# Side-chain changes in an antibody Fv modelled against an Asp23/Gls24 family protein

The starting design was an antibody Fv that lay, in the model, across helices and strands of its target, an Asp23/Gls24 family envelope stress response protein from Lachnospiraceae.

Target sequence: MAENTFTVEEGVTVTDEVMAAIAGLAASDVEGISYIGNGLTRENISHAGASKLSKGIHIIREEDGSITVRLAVVLKYGYEVPKVCHEIQEKVKTNVTNMTGIQVKEVDIRIASVEVNSTGEQA

Starting design: VH: EVQLLESGGGLVQPGGSLRLSCAASGFTFSSYRMSWVRQAPGKGLEWVSAISGSGGSTYYADSVKGRFTISRDNSKNTLYLQMNSLRAEDTAVYYCAKGTKSFNFPLFWGQGTLVTVSS VL: DIVMTQSPDSLAVSLGERATINCKSSQSVYSSSRGISLLAWYQQKPGQPPKLLIYWTFARASGVPDRFSGSGSGTDFTLTISSLQAEDVAVYYCQQYLTNTTTFGQGTKVEIK

This is the structural model for those sequences.
């Protein structure tokens, strides 16, 4: 495969791993998300390795220089799924573009499961 | 290739004035925030001042407000720092730094020019 | 201004061993519009200007070896050198750039034990 870097601006480049971390941080900031993939949270994404990031976040390069982000998410019980997913899509698109200047063509969300909070905070 | 060359440092008495210059090349100068960062002998880095690409916005550390003025001449690709009312604690190597378009961190640094304020 | 405090002030580490430098900010350096904490790390070798190592808390600058890594959240940040090399002897600085009046930590000197 070709080298997996994006040039944000002169002297600033990012890898797919960093791009995935940016996308994951944006998604994990949305109310209603429990975690991404195999346990990624806002608190641990910045030091997650490529292996753990790839379990839930995939960056797909488009021919026009844009990207598609695919997310596997676990949602908290008691939230409106379509609304949470829309918020994730908008937050990821906005934050990735604001950080990198790279356009996000699409954010594809797969809901792996819905979690019941052990404290009973649902409903 | 980005190049930043500071000049204008030297020995000056307390209360005196000095103007530093930074000649820039290898990039579109007017597009980038520029900054000055200083380092007293044996001490750490201290941010001094920054200026927007257009020159329309300037920012200063509290330690230099009212005494230092940052400016730029985009037609000459040159950054300036006018230093007035100099004090012994202003003694330092002064670095010119090129920022990025989007963020407030120094990306490329010059070699520095030494300013010594001593009687 | 946001105060950046590093620990330790100096650190002696054997070649090939892990070096860990901590940086704490007096308030959050998280940008909600960017979705990330705006923290950078610099390396300065004697007689040289500083060199950018890490930006956006964890992103390595071009040409920086992968033994350098950054992490952290909120107000607590870490630079890690996974296997110290002789050329890594330097002073390391963290910097917040959330605000226009950016600030540096006081520096951490790393030496070979």
């Amino acid at each position: 495969m070709a080298e997996n870097t994006f040039t944000v601006e002169e002297g600033v480049t990012v890898t797919d791993e960093v791009m995935a971390a940016i996308a994951g941080l944006a998604a994990s900031d949305v109310e209603g998300i429990s975690y991404i993939g195999n346990g990624l949270t806002r608190e641990n994404i910045s030091h997650a390795g490529a292996s753990k990031l790839s379990k839930g976040i995939h960056i797909i390069r488009e021919e026009d220089g844009s990207i598609t982000v695919r997310l596997a998410v676990v949602l908290k019980y008691g939230y409106e799924v379509p609304k949470v997913c829309h918020e994730i899509q908008e937050k990821v698109k906005t934050n990735v573009t604001n950080m990198t200047g790279i356009q996000v063509k699409e954010v594809d969300i797969r809901i792996a499961s819905v979690e019941v909070n052990s404290t009973g905070e649902q409903a | 290739e980005v190049q930043l060359l500071e000049s204008g440092g030297g020995l000056v008495q307390p209360g005196g004035s000095l103007r530093l210059s930074c000649a820039a090349s290898g990039f579109t100068f007017s597009s980038y925030r520029m900054s000055w960062v200083r380092q007293a002998p044996g001490k750490g880095l201290e941010w001094v001042s920054a200026i927007s690409g257009s020159g329309g916005s300037t920012y200063y550390a509290d330690s230099v407000k009212g005494r230092f003025t940052i400016s730029r001449d985009n037609s000459k690709n040159t950054l300036y720092l006018q230093m007035n009312s100099l004090r012994a604690e202003d003694t330092a190597v002064y670095y010119c730094a090129k920022g990025t378009k989007s963020f407030n961190f120094p990306l490329f640094w010059g070699q520095g020019t030494l300013v010594t304020v001593s009687s | 201004d946001i105060v950046m405090t590093q620990s330790p002030d100096s650190l002696a580490v054997s070649l090939g061993e892990r070096a860990t430098i901590n940086c704490k900010s007096s308030q959050s350096v998280y940008s909600s519009s960017r979705g990330i904490s705006l923290l950078a790390w610099y390396q300065q070798k004697p007689g040289q200007p500083p060199k950018l190592l890490i930006y956006w808390t964890f992103a390595r600058a071009s040409g920086v070896p992968d033994r350098f890594s950054g992490s952290g959240s909120g107000t607590d940040f870490t630079l890690t050198i996974s296997s110290l090399q002789a050329e890594d002897v330097a002073v390391y600085y963290c910097q917040q750039y959330l605000t226009n009046t950016t600030t540096f930590g006081q520096g951490t000197k790393v030496e070979i034990k």

Numbering is sequential along each chain. Light-chain Trp56 sat against target Val8, Val14, Val18, Ile22 and Met99, and light-chain Phe58 covered target Val18, Ala21, Leu25 and Ser46. Light-chain Tyr55 and heavy-chain Leu107 met target Val12, while heavy-chain Thr100 and Lys101 hydrogen-bonded to target Glu9. All structures and all shifts in binding described here were computed, and none was checked by experiment.

## 1. Light-chain W56M

W56M scored below the starting design, which remained the parent sequence. Trp56 had bridged the target's strand residues Val8 and Val14 and its helical Val18, Ile22 and Met99. With methionine, the complex could not be modelled reliably. A narrow, flexible chain probably could not cover what the broad indole ring had.

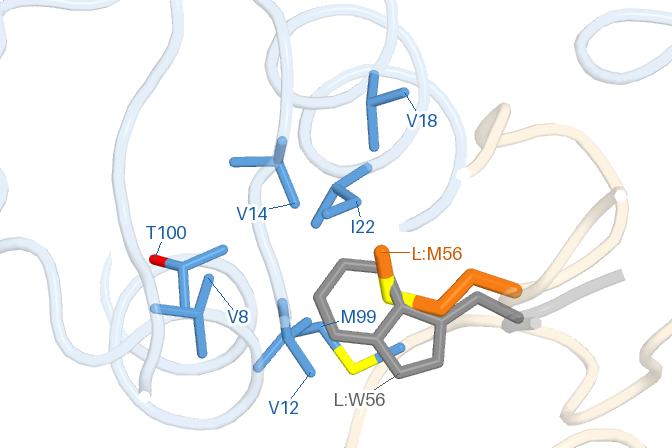
Light-chain W56M near target Val14, Val18, Ile22 and Met99, with the old side chain gray, the new one orange and target residues blue. Each close-up shows one of several predicted models, with close polar atoms joined by dashes; the description keeps to bonds found in a majority of the models.

## 2. Heavy-chain S102R

S102R gave a predicted gain and was carried forward. In CDR-H3, Ser102 had only grazed target Glu9, whereas arginine rested against target Thr100, suggesting that its length was useful. Heavy-chain Lys101 also packed against target Glu9, and light-chain Ser32 gained a backbone hydrogen bond to target Lys91. Meanwhile, light-chain Ile36 lost target Leu25, and light-chain Phe58 and Ala59 lost target Val18.

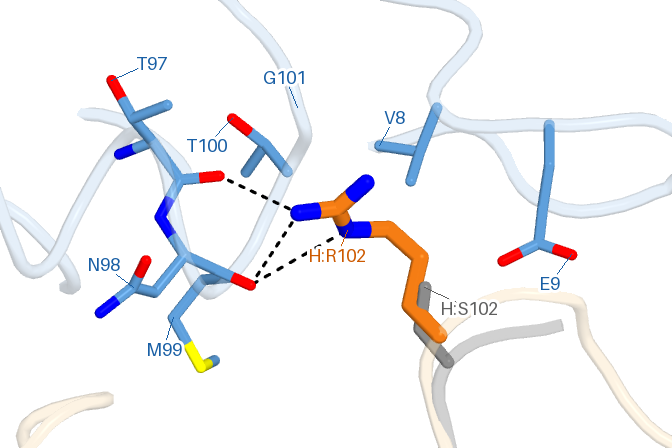
Heavy-chain S102R with target Glu9 and Thr97 through Gly101.

## 3. Light-chain F58V

F58V was expected to hurt binding severely and was discarded. Phe58, in CDR-L2, had lain against target Ala21, Leu25 and Ser46, but the valine variant yielded no dependable pose. Valine is also hydrophobic, so the likely problem was its short, branched shape.

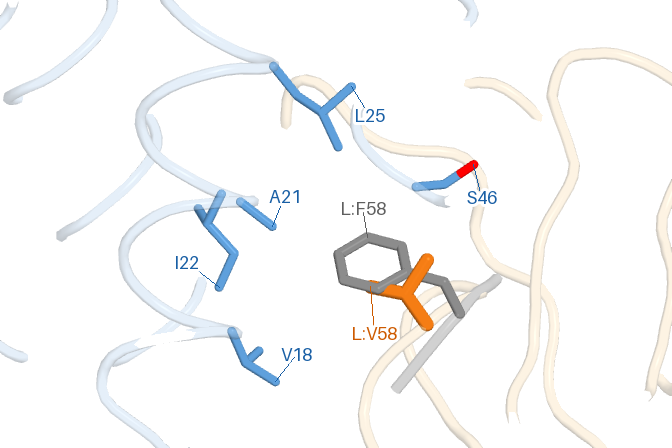
Light-chain F58V with target Val18, Ala21, Leu25 and Ser46.

## 4. Light-chain Y55G

Y55G produced a large predicted loss and was dropped. Tyr55, a framework residue, had covered target Val12 and hydrogen-bonded to the backbone of target Thr13. With glycine, the antibody's placement became uncertain. Removing the side chain presumably left the strand uncovered and may have loosened the adjoining CDR-L2.

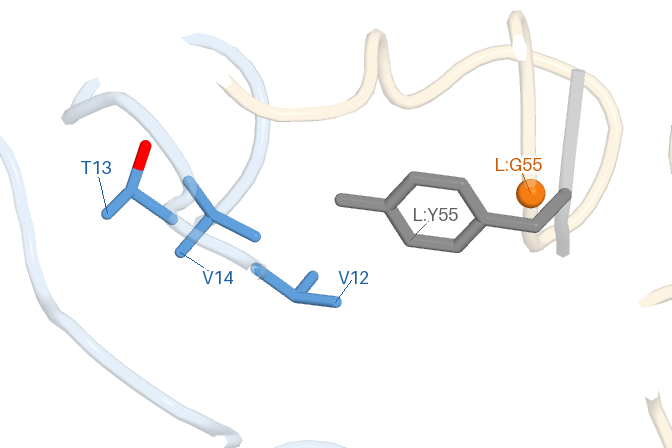
Light-chain Y55G with target Val12, Thr13 and Val14.

## 5. Heavy-chain R102Y

R102Y scored far below the parent sequence, so arginine stayed. Arg102 had leaned on target Thr100, whereas no trustworthy arrangement emerged for tyrosine. Bulk alone was evidently insufficient, and a rigid ring may fit poorly where a flexible, charged chain can adapt.

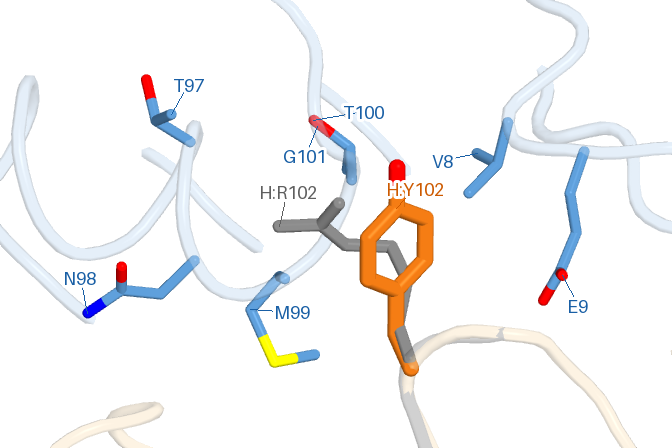
Heavy-chain R102Y with target Glu9, Thr97, Asn98 and Thr100.

## 6. Light-chain S32Q

S32Q was predicted to be about neutral and was not kept. The backbone hydrogen bond between Ser32, in CDR-L1, and target Lys91 gave way to glancing contact with target Lys91 and Asn95. That bond apparently contributed little.

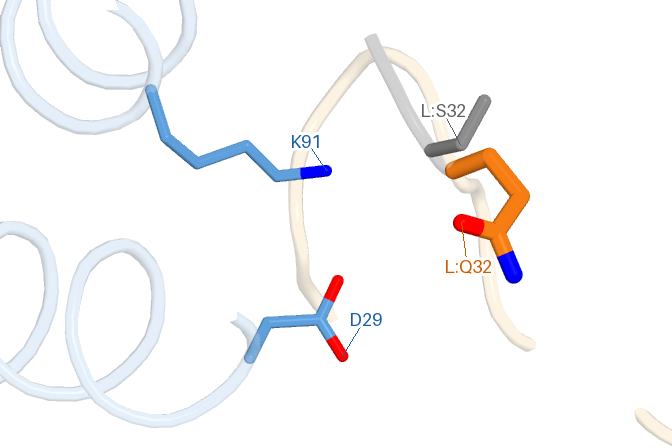
Light-chain S32Q with target Asp29 and Lys91.

## 7. Light-chain Y55F

Y55F was expected to help and entered the parent sequence. Removing the hydroxyl ended the hydrogen bond to the target Thr13 backbone, but the ring kept target Val12 and now also touched target Val14. Nonpolar packing between these valines seemed to be worth more than the polar bond.

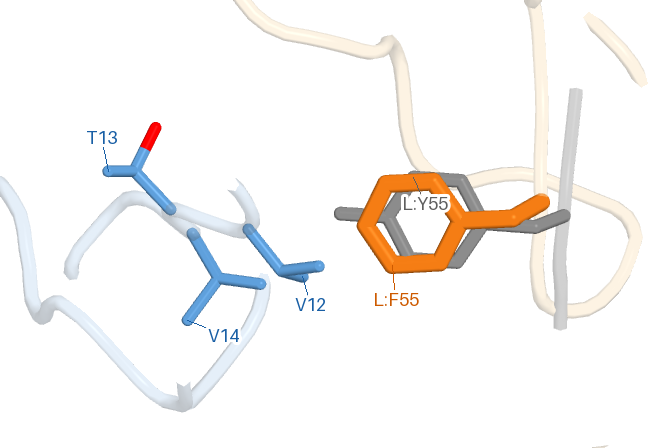
Light-chain Y55F with target Val12, Thr13 and Val14.

## 8. Heavy-chain K101I/P106V and light-chain F58L

Together, heavy-chain K101I/P106V and light-chain F58L scored above the parent sequence, and all were retained. Heavy-chain Ile101 preserved lysine's backbone hydrogen bond to target Glu9, which needs no charged side chain, and packed against that residue. Neither proline nor valine at heavy-chain 106 touched the target consistently. Light-chain Leu58, longer than the earlier valine, kept target Ala21 and Ser46 and exchanged Leu25 for Val18.

Light-chain Ile36 regained target Leu25. Heavy-chain Arg102 left target Thr100, forming a hydrogen bond from its own backbone to target Glu9 and another to the backbone of target Thr97. No change was tried alone, so the gain could not be assigned to any one.

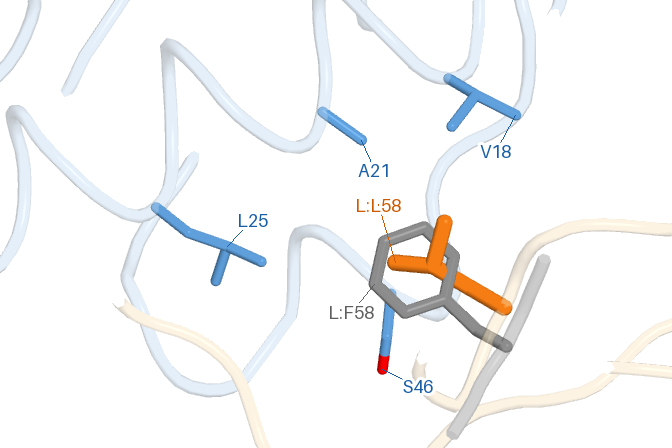
Light-chain F58L with target Val18, Ala21, Leu25 and Ser46.

## 9. Light-chain R34K/F55Y/W56M

R34K/F55Y/W56M brought a predicted loss and was set aside. Lys34 touched target Met99 as arginine had. Tyr55 recovered the bond to the target Thr13 backbone but gave up target Val14, and Met56 retained only target Val14 and Met99 from tryptophan's wide footprint. Heavy-chain Phe103 and Phe105 picked up target Val8 and Val12, respectively, while heavy-chain Thr100 and Leu107 lost their packing on target Glu9 and Val12. Reduced hydrophobic coverage was a plausible cause, although this round could not separate the changes.

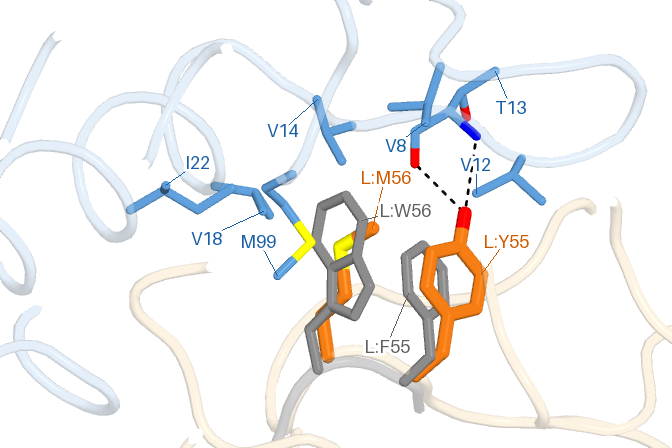
Light-chain F55Y/W56M with target Val12, Thr13, Val14, Val18, Ile22 and Met99.

## 10. Light-chain R60F

R60F scored below the parent sequence and was rejected. Both arginine and phenylalanine at this CDR-L2 position merely brushed target Thr13, so the contacts did not explain the result.

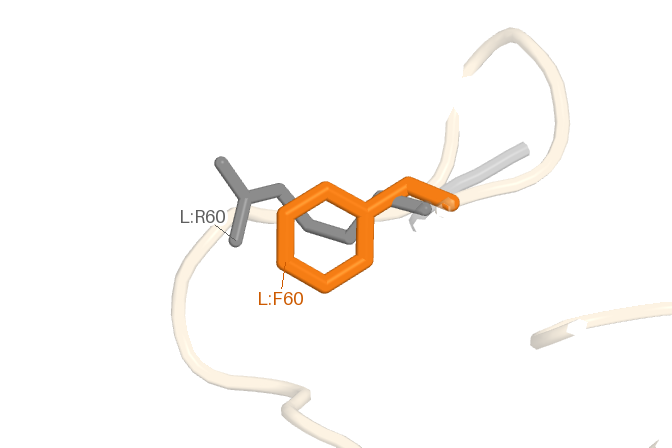
Light-chain R60F, with no target residue near enough to be drawn.

## 11. Light-chain R34K

R34K alone left predicted binding essentially unchanged, and arginine was kept. Lysine maintained the contact with target Met99 and added target Asn98. Either long, basic side chain could apparently serve here, which pointed to the other changes as the source of the loss in round 9.

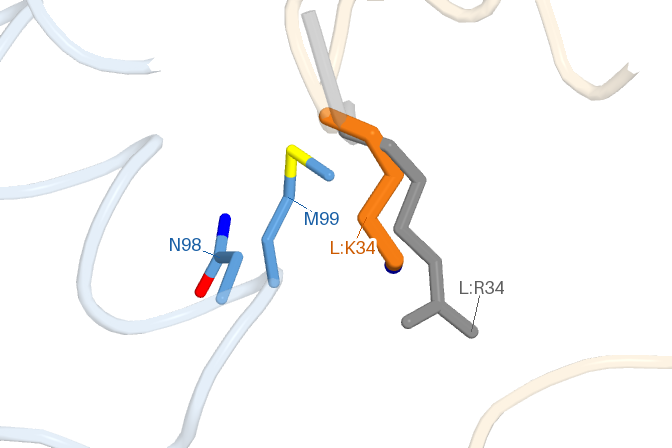
Light-chain R34K with target Asn98 and Met99.

## 12. Light-chain F55Y

Reverting F55Y alone caused a large predicted loss, so phenylalanine remained. Tyrosine again bonded to the target Thr13 backbone and lost target Val14, while light-chain Trp56 lost target Thr100. As in round 7, the hydroxyl seemed to hold the ring in a less favorable position. The loss exceeded that of round 9, which included this change, so the effects were not simply additive.

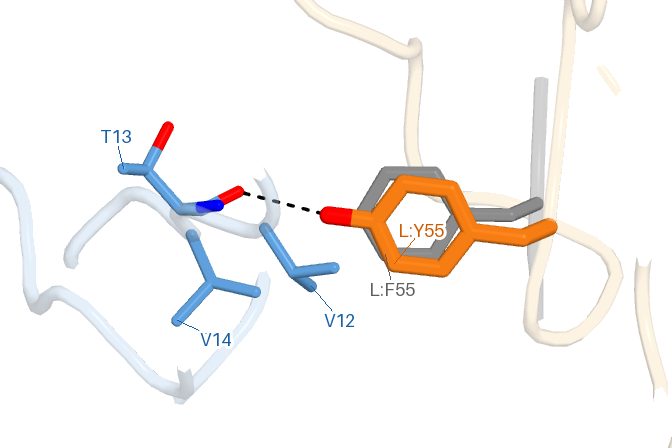
Light-chain F55Y with target Val12, Thr13 and Val14.

## 13. Light-chain W56M

On the updated parent sequence, W56M was again expected to hurt and was not adopted. Methionine held target Val14 and Met99 but lost Val8, Val18, Ile22 and Thr100. Heavy-chain Phe103 picked up target Val8, and heavy-chain Arg102 lost its bond to the target Thr97 backbone. The shrunken footprint supported the inference that this site needs a broad side chain.

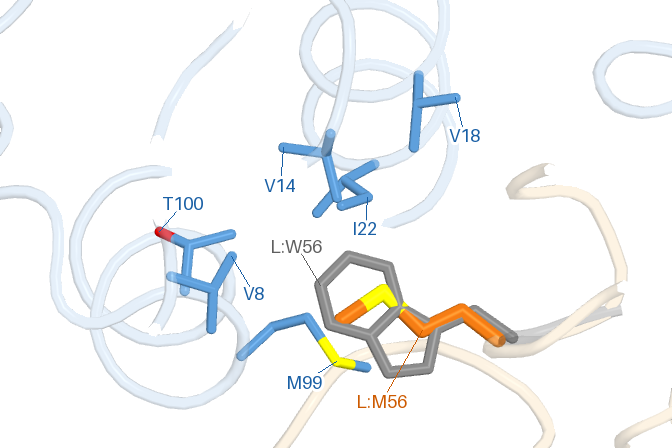
Light-chain W56M with target Val8, Val14, Val18, Ile22, Met99 and Thr100.

## 14. Heavy-chain Y32R

Y32R scored level with the parent sequence and was not carried forward. Tyr32, in CDR-H1, had scarcely reached target Glu9 and Glu10, whereas arginine formed salt bridges with both. The cost of shedding water from these charges may have offset their attraction.

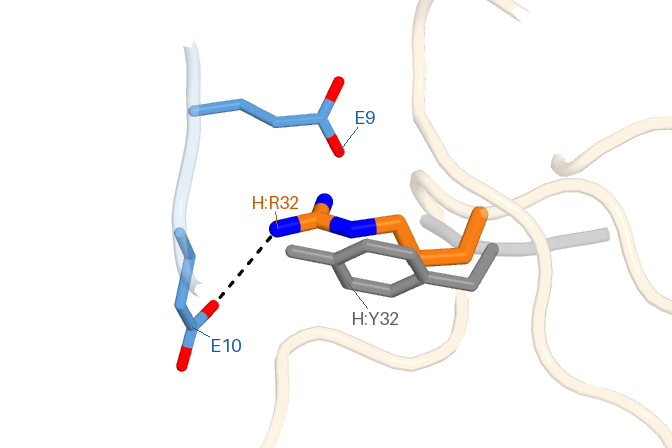
Heavy-chain Y32R with target Glu9 and Glu10.

## 15. Light-chain I36F

I36F led to a predicted loss, and isoleucine stayed. In CDR-L1, phenylalanine kept isoleucine's contacts with target Leu25 and Met99 and added Ile22. The contacts alone did not account for the loss, though the larger ring may have crowded the site.

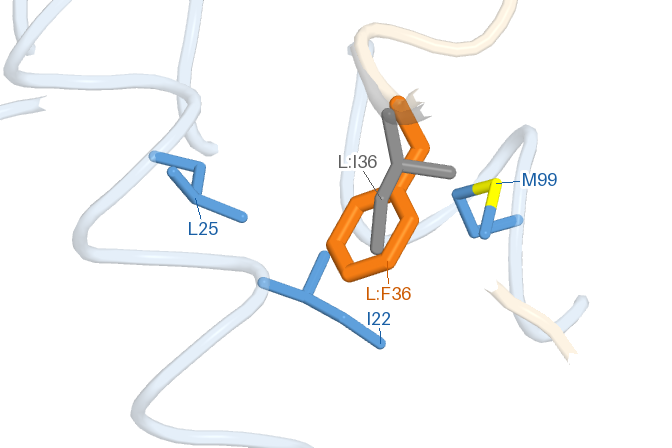
Light-chain I36F with target Ile22, Leu25 and Met99.

## The final design and the target's preferences

The best design came from round 8 and carried heavy-chain K101I/S102R/P106V and light-chain Y55F/F58L. It scored far above the starting design, with moderate confidence in its predicted interface.

Final design: VH: EVQLLESGGGLVQPGGSLRLSCAASGFTFSSYRMSWVRQAPGKGLEWVSAISGSGGSTYYADSVKGRFTISRDNSKNTLYLQMNSLRAEDTAVYYCAKGTIRFNFVLFWGQGTLVTVSS VL: DIVMTQSPDSLAVSLGERATINCKSSQSVYSSSRGISLLAWYQQKPGQPPKLLIFWTLARASGVPDRFSGSGSGTDFTLTISSLQAEDVAVYYCQQYLTNTTTFGQGTKVEIK

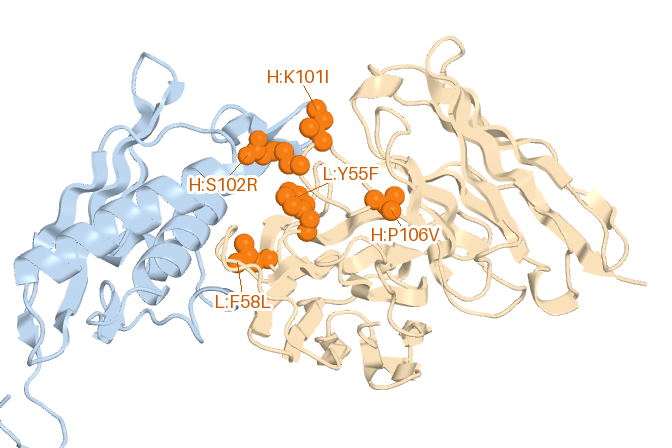
The whole final complex, with the target pale blue, the binder pale orange and side chains that differ from the start as orange spheres.

The predictions favored well-fitted nonpolar coverage of target Val12, Val14, Val18, Ala21, Ile22, Leu25 and Met99. On the light chain, this meant a ring without a hydroxyl at 55, broad tryptophan at 56, compact isoleucine at 36 and a hydrophobic residue longer than valine at 58, where leucine succeeded as part of a combination. On the heavy chain, they favored backbone hydrogen bonds from 101 and 102 to target Glu9, with flexible arginine at 102 reaching the backbone of target Thr97 and Asn98.

The predictions argued against shrinking light-chain 55 to glycine, 56 to methionine or 58 to valine, and against aromatic rings at light-chain 36 and 60 or heavy-chain 102. Added salt bridges to target Glu9 and Glu10 brought no predicted benefit, and a hydrogen bond to target Thr13 was not worth the loss of packing on target Val14.